A tryptophan on a strand marks this site on a DUF4304 domain-containing protein from Myxococcales, with arginine-bearing loops and a helical patch nearby. The binder is a helical miniprotein of 70 residues. All structures and binding effects here are computed, and would need confirming by experiment.

Target: MTNRPMDRYRDAIVAALAKIGFKKRAGYAFTLDLAPNVLGWLGLNRATRHHGPGEVEINPIIGVRFQDIERLVAECRGEKFHAYQPPTIGSPLGYLMPENKYMAWMFVPGRSEEVASDMANAIATHGVPFMRSAVDLADVRPRLQECFGVADQLDYRRPAASLLAGDVEQARALLDNSLATLGARTDLAAEDFRRFAKSLRGRLPPP

Starting binder: MKKESKKDIIRDLDYLFSKLMRYYYQFDMDDDELEELMKDIKDLLISGEFDAKEIADFIDNLPDDKYEDE

Backbone model:
């Protein structure tokens, strides 16, 4: 086991995030209960490259996770359902702040609690409102392209979310369009999507 | 190495990296450790010893909350 700089700051970060209602989950992912089956989601990018010994730069990723969407996608893809990963939509925190740019917090020895508190305050002020703006399926459906770090799931999530909303014809149209775009591709991603599409179609009512 | 096109290899790498990034936050690793894992995945795919599905299955079975860098 290596001696990672993040280990030095973990307790201060967890304590600061707990004060604003976040529960630590696997690794450096945190959740906030927003509504039944809807989680505020927070992931900490951890950068040690180009910094001094014992230093870590943290860029928080803010998201919302819709369990019903992620469960349906995982089921139709034949993949393990992870309770807290990944977010359904998301954005780096800095782009939710007035600065509208990359923002990170530098943790150095001796300043763990101060920096953790400052970061948590920014998350509470700018991140949590983003999370609360997307607690209903109707609010998230037009925003699924807001999927920092998980853009590859858009073609899976859009038809799944349409079906969950009862918009069967839109779900069918989205699947048809994605399959047409794939064409004759035989790579793993194409085969995976075809398997997903067949499974999701099986859940649609007959035309 | 199996005789796959460069386009198929790039698509398979994109698939594998996207899968890894979907789960990154549940792993106890930093950016240097992540970059090294991505390089290892690329090398394994290019070597031809494992196909993309085998590597994808490996990623799907990585332990939650644990990163063992020995």
């Amino acid at each position: 086991m290596t001696n990672r700089p993040m280990d030095r700051y973990r307790d201060a970060i967890v304590a600061a995030l707990a004060k604003i209602g976040f529960k630590k989950r696997a690794g450096y992912a945190f959740t906030l209960d927003l509504a039944p089956n809807v989680l505020g989601w927070l992931g900490l990018n951890r950068a040690t490259r180009h910094h001094g010994p014992g230093e870590v730069e943290i860029n928080p990723i803010i998201g919302v996770r819709f369990q019903d969407i992620e469960r349906l996608v995982a089921e139709c893809r034949g993949e393990k359902f992870h309770a807290y990963q990944p977010p359904t939509i998301g954005s780096p925190l800095g782009y939710l702040m007035p600065e509208n740019k990359y923002m990170a917090w530098m943790f150095v020895p001796g300043r763990s609690e101060e920096v953790a508190s400052d970061m948590a305050n920014a998350i509470a002020t700018h991140g949590v409102p983003f999370m609360r703006s997307a607690v209903d399926l109707a609010d998230v459906r037009p925003r699924l392209q807001e999927c920092f770090g998980v853009a590859d799931q858009l073609d899976y999530r859009r038809p799944a979310a349409s079906l969950l909303a009862g918009d069967v014809e839109q779900a069918r149209a989205l699947l048809d369009n994605s399959l047409a775009t794939l064409g004759a591709r035989t790579d793993l991603a194409a085969e995976d999507f075809r398997r997903f599409a067949k499974s999701l179609r099986g859940r649609l009512p007959p035309p | 190495m199996k005789k796959e096109s460069k386009k198929d290899i790039i698509r398979d790498l994109d698939y594998l990296f996207s899968k890894l990034m979907r789960y990154y936050y549940q792993f106890d690793m930093d950016d240097d450790e992540l970059e090294e894992l991505m390089k290892d995945i690329k090398d394994l795919l290019i070597s031809g010893e494992f196909d993309a599905k085998e590597i994808a299955d490996f990623i799907d079975n990585l332990p939650d909350d644990k990163y063992e860098d020995e």

Each variant is compared with the template, the best design so far, and its substitutions are dropped unless it replaces that template. Substitutions are always in the binder.

The first variant is Arg11Gly + Tyr15Arg + Glu35Ala + Asp64Thr. In helix 1, Arg11 rests against target Arg185 and Asp187, and Tyr15 against target Leu188, Ala189 and Asp192. Glu35 pairs with target Arg49; Asp64 has no stable partner. Predicted affinity is far lower. No reliable bound arrangement emerges, so the cause is uncertain, though stripping packing surface from helix 1 is plausible.

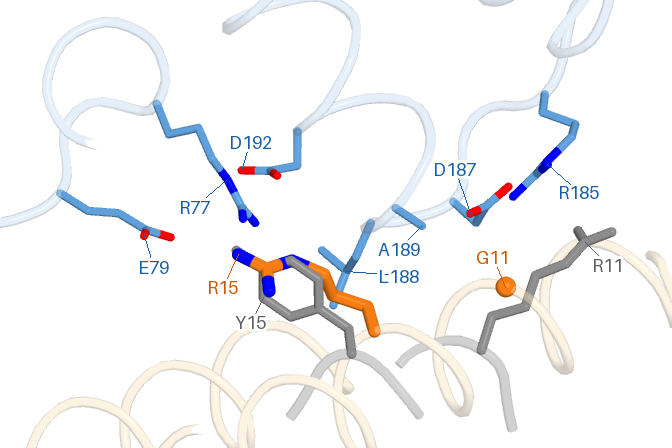
Tyr15Arg and Arg11Gly near target Arg185, Asp187, Leu188 and Asp192, with old side chains gray, new ones orange and target residues blue. These views use one predicted model apiece and draw its polar contacts as dashes; only those that persist from model to model count as bonds in the text.

In Asp12Ala + Phe27Asn + Asp32Glu + Tyr67Phe, Asp12 starts out hydrogen-bonded to the backbone of target Leu188, Phe27 bonds through its backbone to target Arg46, Asp32 pairs with target Arg49, and Tyr67 is free. The set is predicted to be harmful. Asn27 keeps the backbone bond, but Ala12 loses contact and Glu32 only grazes the target, suggesting that charge alone is insufficient at 32.

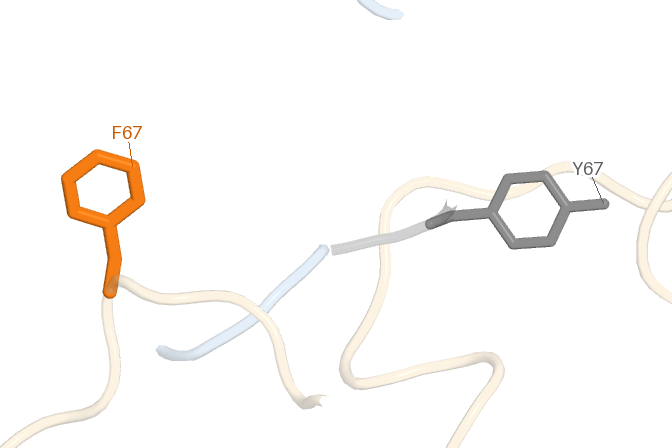
Tyr67Phe, with the old binder laid onto the new pose and no target residue near enough to draw.

Next comes Ser18Asn + Tyr24Arg + Gln26Leu + Glu70Gln. Ser18, Tyr24 and Gln26 lie against target Asp152, Arg46 and Ala26 respectively, while Glu70 is unengaged. Predicted affinity is higher, and this becomes the template. Asn18 stays on Asp152. Leu26 settles against target His82 and bonds through its backbone to target Gln85, and binder Tyr15 gains a hydrogen bond to target Asp192. These gains may outweigh placing Arg24 beside the like-charged Arg46, but no substitution can be credited alone.

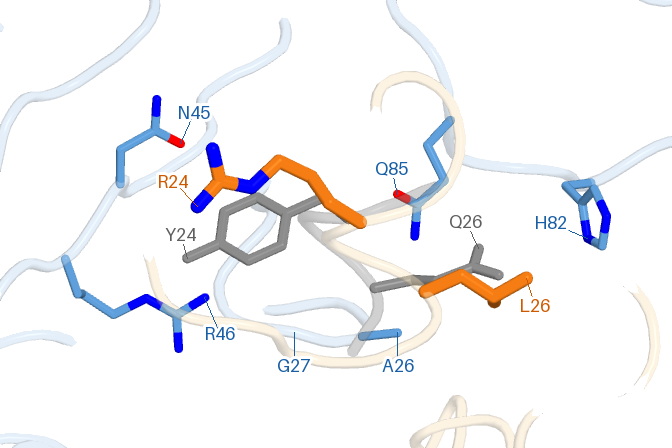
Gln26Leu and Tyr24Arg with target Ala26, Asn45, Arg46, His82 and Gln85.

Arg11Tyr + Arg22Asn + Tyr25Ser + Met29Glu alters Arg11, beside target Arg185; Arg22, salt-bridged to target Asp152; Tyr25, lying on target Trp41 and Gly43 and bonded to Asn45; and Met29, backbone-bonded to target Arg46. The combination is predicted to be deleterious. Tyr11 and Glu29 retain similar contacts. Asn22 trades the salt bridge for a hydrogen bond to target Gln153, and Ser25 seems too small to reach the tryptophan.

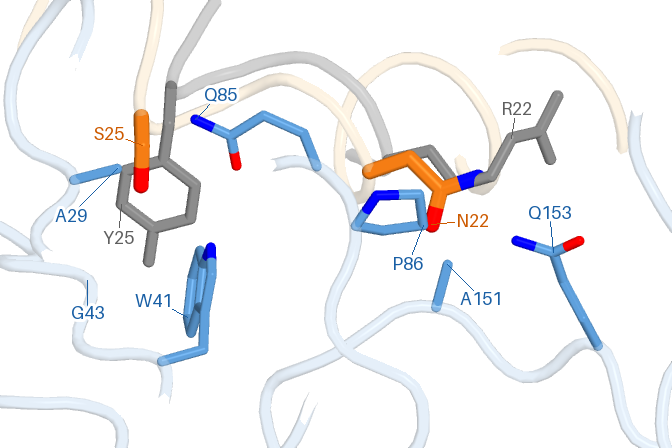
Tyr25Ser and Arg22Asn with target Ala29, Trp41, Gly43, Pro86 and Gln153.

Arg11Glu + Tyr15Ile + Glu35Tyr + Tyr67Ile revisits the helix 1 contacts around target Asp187 and Asp192, Glu35's bridge to target Arg49, and Tyr67's faint touch on target Ala26 and His82. Predicted affinity is lower. Glu11 sets a negative charge beside Asp187, Ile15 keeps target Leu188 and Ala189 but misses Asp192, and Tyr35 cannot form a salt bridge. Each could contribute.

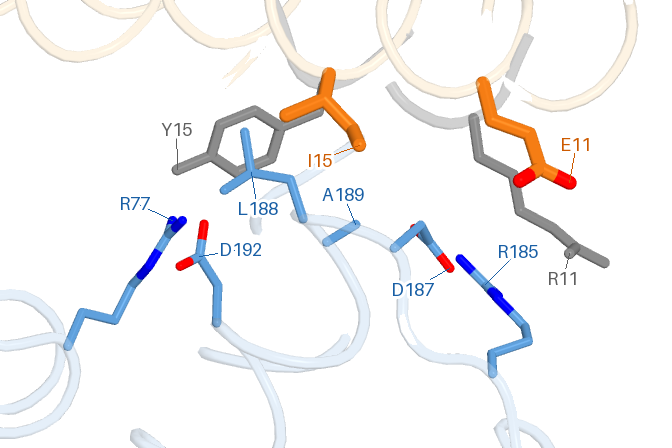
Tyr15Ile and Arg11Glu with target Arg185, Asp187, Leu188, Ala189 and Asp192.

The variant Asp12Asn + Tyr23His + Asp28Gly + Asp69Arg replaces Asp12, bonded to target Leu188; Tyr23, resting on target His82; Asp28, a loop residue bridging target Arg4 and Arg46; and Asp69, at the fringe near target Lys24. It is predicted to be neutral, and the template stays. Asn12 keeps its hydrogen bond, while His23 loosens. Gly28 bonds to the arginines through its backbone and binder Asp65 picks up Arg4, which may compensate for the missing carboxylate.

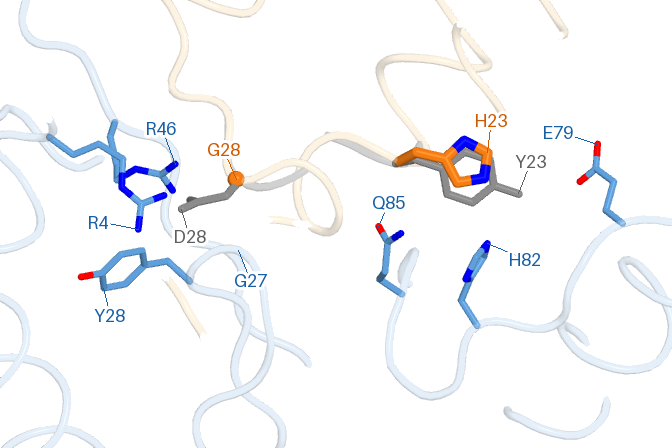
Asp28Gly and Tyr23His with target Arg4, Arg46, His82 and Gln85.

In Arg24Asn + Asp32Leu + Glu33Trp + Gln70Ile, the outgoing Arg24 sits near target Arg46 and Gln70 brushes target Arg25. On helix 2, Asp32 bonds to target Thr48 and Arg49, including their backbone, and Glu33 pairs with target Arg4. This is predicted to be very harmful. None of the replacements makes firm contact. Hydrophobic side chains at 32 and 33 probably suit this polar, positive surface poorly.

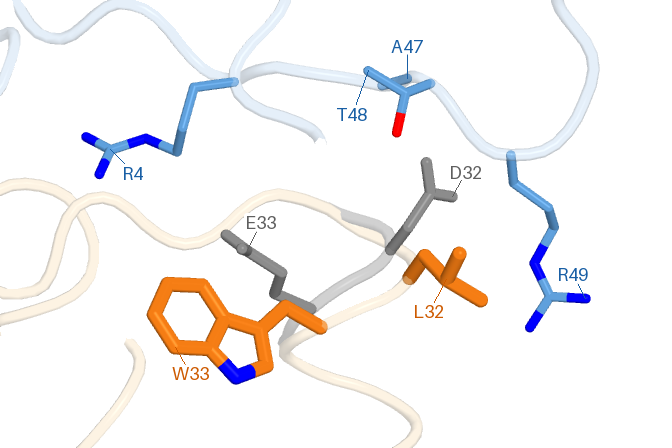
Asp32Leu and Glu33Trp with target Arg4, Ala47, Thr48 and Arg49.

Asp31Ala + Asp32Ile + Glu33Ala + Glu68Tyr changes the acidic start of helix 2, where Asp31 shares a backbone hydrogen bond with target Arg46 and its neighbours hold target Thr48, Arg49 and Arg4. Glu68 has no partner. Predicted affinity is much lower. Positions 31 to 33 all disengage, and Tyr68's new contacts with target His82 and Tyr84 apparently cannot make up for that.

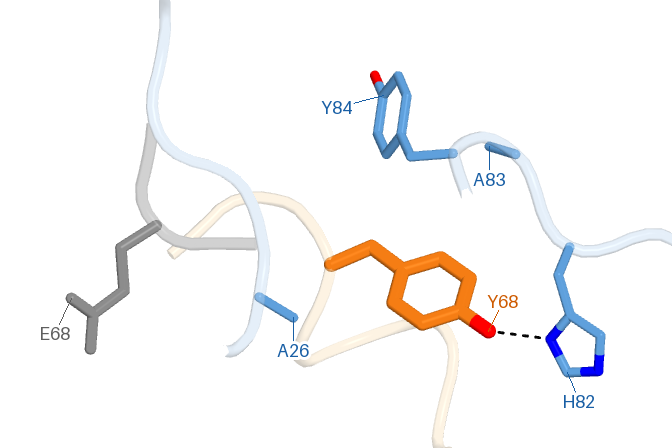
Glu68Tyr with target Ala26, His82, Ala83 and Tyr84, the old binder laid onto the new pose.

With Arg24Ile + Lys53Tyr + Lys66Leu + Asp69Trp, the residues replaced are Arg24 near target Arg46, Lys53 of helix 3 on target Leu188, and tail residues skimming target Lys24, Arg25 and Ala26. The result is predicted to be strongly deleterious. Tyr53 bonds to target Glu191 and Trp69 finds target His82, while Ile24 and Leu66 touch nothing steadily. Binder Tyr15 and Arg22 lose their bonds to target Asp192 and Asp152, so the damage may be indirect.

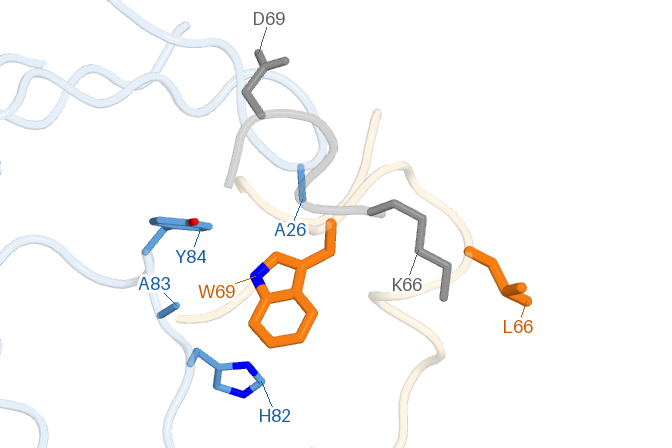
Asp69Trp and Lys66Leu with target Ala26, His82, Ala83 and Tyr84, the old binder laid onto the new pose.

Asp12Ser + Tyr15Phe + Met29Leu + Gly48Pro involves Asp12 and Tyr15, bonded to target Leu188 and Asp192; Met29, backbone-bonded to target Arg46; and Gly48, in a loop without target contact. Predicted affinity is lower. Ser12 and Leu29 preserve their bonds, and Phe15 covers the same patch without the hydroxyl for Asp192. That loss may matter, as may loop strain from the proline.

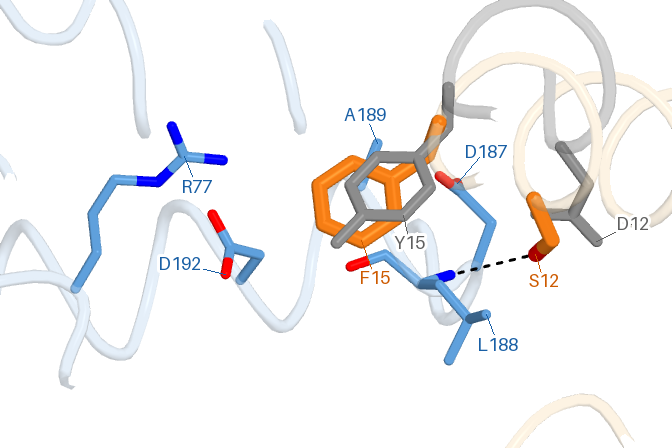
Tyr15Phe and Asp12Ser with target Asp187, Leu188, Ala189 and Asp192.

In Met21Phe + Arg24Asn + Leu26Phe + Asp32Glu, Met21 begins without a partner, Arg24 near target Arg46, Leu26 on target His82 and Gln85, and Asp32 on target Thr48 and Arg49. These substitutions are predicted to be harmful. Phe21 and Asn24 make only glancing contact, and Phe26 leaves His82 for target Ala26. Glu32 again fails to engage, perhaps because its extra methylene misplaces the carboxylate.

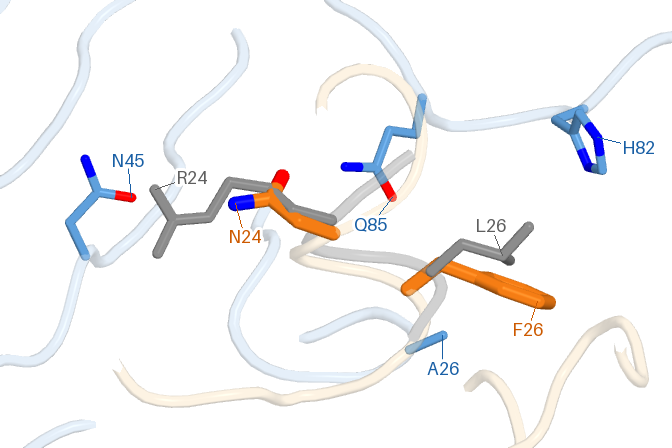
Leu26Phe and Arg24Asn with target Ala26, Asn45, His82 and Gln85.

Asp28Asn + Asp32Gly + Ala52Ile + Lys53Arg swaps the aspartates facing target Arg4, Arg46 and Arg49, along with helix 3 residues beside target Leu188. Predicted affinity comes out lower. Ile52 sits on Leu188 and Arg53 bridges to target Glu191, but Asn28 forms no salt bridge and Gly32 hardly meets Arg49. Since an earlier variant tolerates losing the charge at 28, position 32 is the likelier cause.

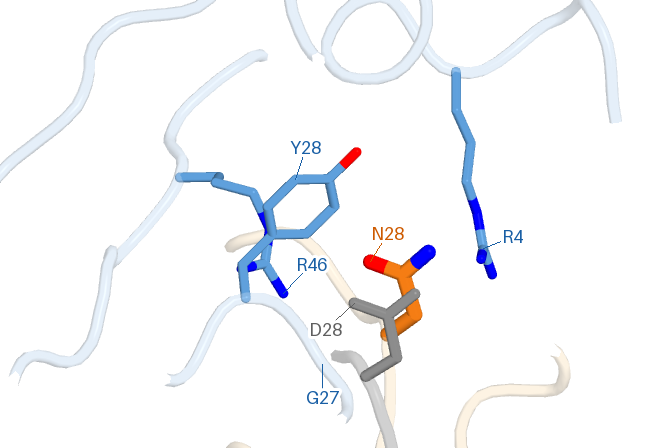
Asp28Asn with target Arg4, Gly27, Tyr28 and Arg46.

Arg11Trp + Tyr25Phe + Asp28Leu + Glu33Gln replaces Arg11 on target Arg185 and Asp187, Tyr25 on target Trp41 and Asn45, and the acids paired with target Arg4. Predicted affinity is far lower. The binder shifts: Trp11 keeps its neighbours, but Phe25 and Gln33 lose contact and Leu28 only skims the surface. The ring at 25 may need a polar group to hold it in place.

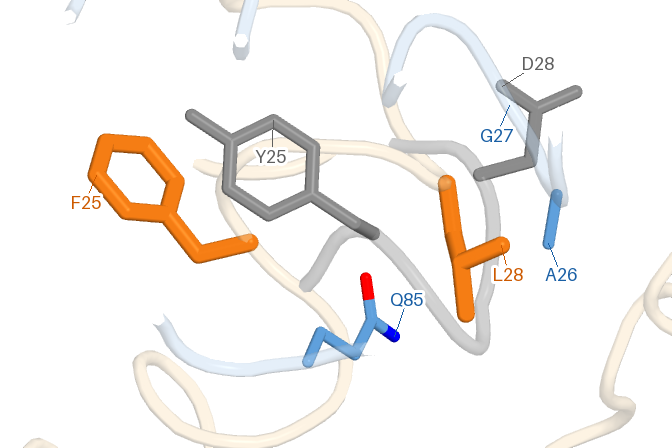
Tyr25Phe and Asp28Leu with target Ala26, Gly27 and Gln85, the old binder laid onto the new pose.

For Arg11Met + Met21Phe + Asp28Pro + Asp31Glu, the starting contacts are Arg11 with target Arg185 and Asp187, none for Met21, Asp28 with target Arg4 and Arg46, and Asp31 with Arg46. The variant is predicted to be deleterious. Met11 and Glu31 largely preserve their contacts. Pro28 stays on Arg4 but loses Arg46 and may constrain the loop, though the contacts give no clear explanation.

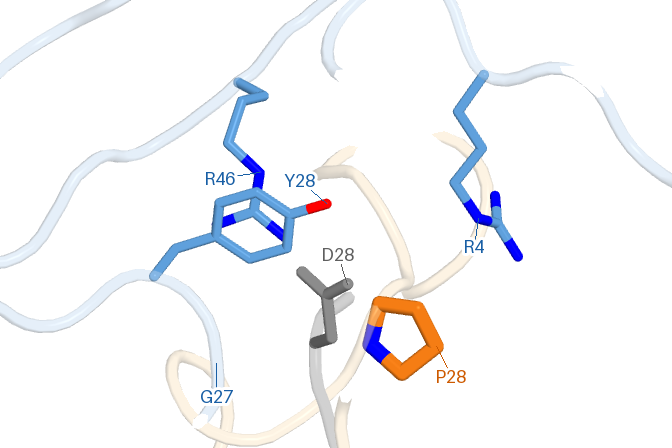
Asp28Pro with target Arg4, Gly27, Tyr28 and Arg46.

Asp12Trp + Tyr15Val + Asp32Gln + Asp69Trp takes out the side chains bonded to target Leu188, Asp192 and Arg49, plus Asp69 near target Lys24. It is predicted to be severely harmful. The binder finds no dependable placement, so new contacts cannot be read. Disturbing helices 1 and 2 together may be responsible.

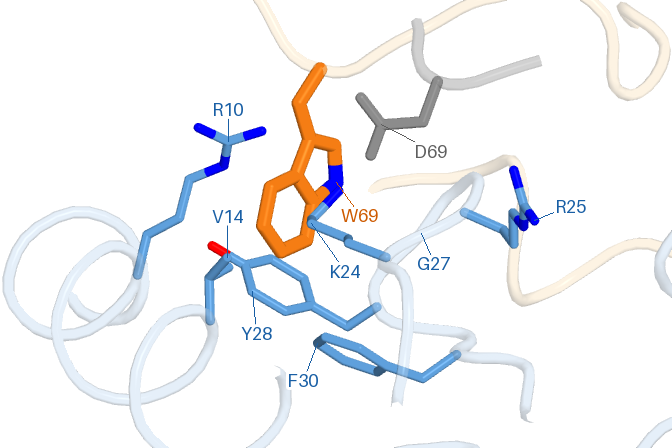
Asp69Trp near target Arg10, Val14, Lys24 and Arg25, the variant laid onto the earlier design's pose.

In Arg24Gln + Met29Trp + Tyr67His + Gln70Gly, Arg24 and Met29 adjoin target Arg46, Met29 through a backbone bond, while Tyr67 and Gln70 lightly touch target His82 and Arg25. Predicted affinity is lower. Gln24 bonds to target Asn45, but the binder moves, Trp29 loses the backbone bond, and binder Arg22 parts from target Asp152. The bulky tryptophan may fit this loop badly.

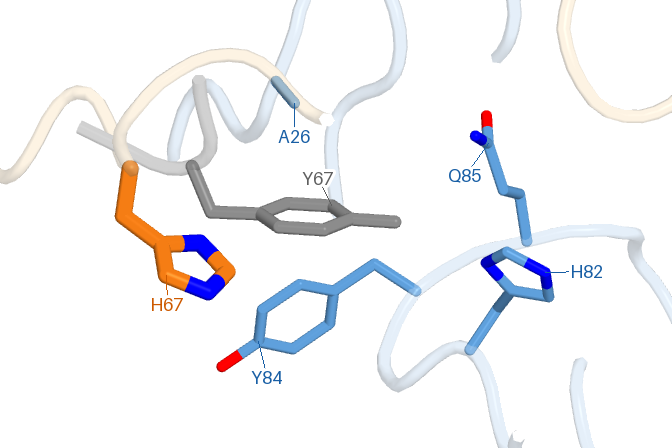
Tyr67His with target Ala26, His82, Tyr84 and Gln85.

Tyr25His + Asp28Gly + Glu36Asp + Ala56Leu changes Tyr25 on target Trp41, Gly43 and Asn45; Asp28 between target Arg4 and Arg46; Glu36, paired with target Arg49; and Ala56, just reaching target Leu188. The set is predicted to be beneficial and becomes the template. His25 holds the same strand residues, adds target Leu44 and bonds to the backbone of target Gly27. Gly28 bonds to Arg46 through its backbone, Asp36 keeps the salt bridge, and Leu56 makes no steady contact. A compact polar ring beside a flexible loop may fit more closely, although neither change is tested alone.

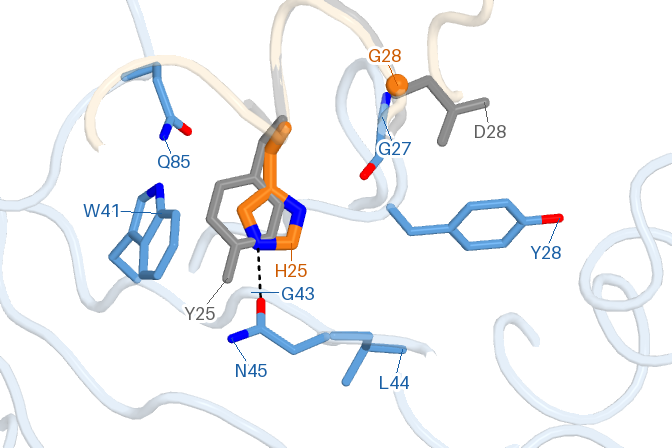
Tyr25His and Asp28Gly with target Gly27, Trp41, Gly43, Leu44 and Asn45.

This is the best design overall, carrying Ser18Asn + Tyr24Arg + Tyr25His + Gln26Leu + Asp28Gly + Glu36Asp + Ala56Leu + Glu70Gln. Its modelled interface is confident, and its predicted affinity is far higher than that of the starting binder.

Final binder: MKKESKKDIIRDLDYLFNKLMRYRHLFGMDDDELEDLMKDIKDLLISGEFDAKEILDFIDNLPDDKYEDQ

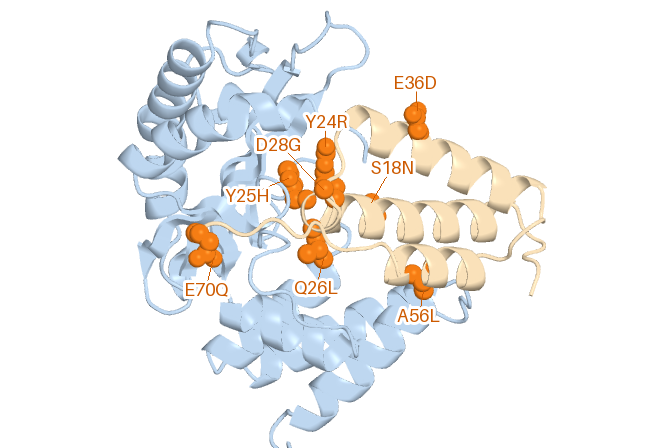
The final complex, target pale blue and binder pale orange, with side chains that differ from the start as orange spheres.

With the caution that substitutions always come in groups, the predictions favor a binder that holds three regions. At the target's helical patch, they favor tyrosine at binder position 15 to cover Leu188 and bond to Asp192, a hydrogen-bond acceptor at 12, and arginine retained at 11. In the middle, they favor arginine at 22 for target Asp152, leucine at 26 for target His82, and a hydrogen-bonding ring at 25, histidine or tyrosine, for target Trp41 and Asn45. Along target Arg46 to Arg49, they favor aspartates at 31 and 32 and an acid at 36, with glycine accommodated at 28.

The predictions weigh against replacing Asp32, even with glutamate, making the start of helix 2 hydrophobic, or removing the polar ring at 15 or 25. New contacts from helix 3 or the tail do not rescue variants that loosen these central ones.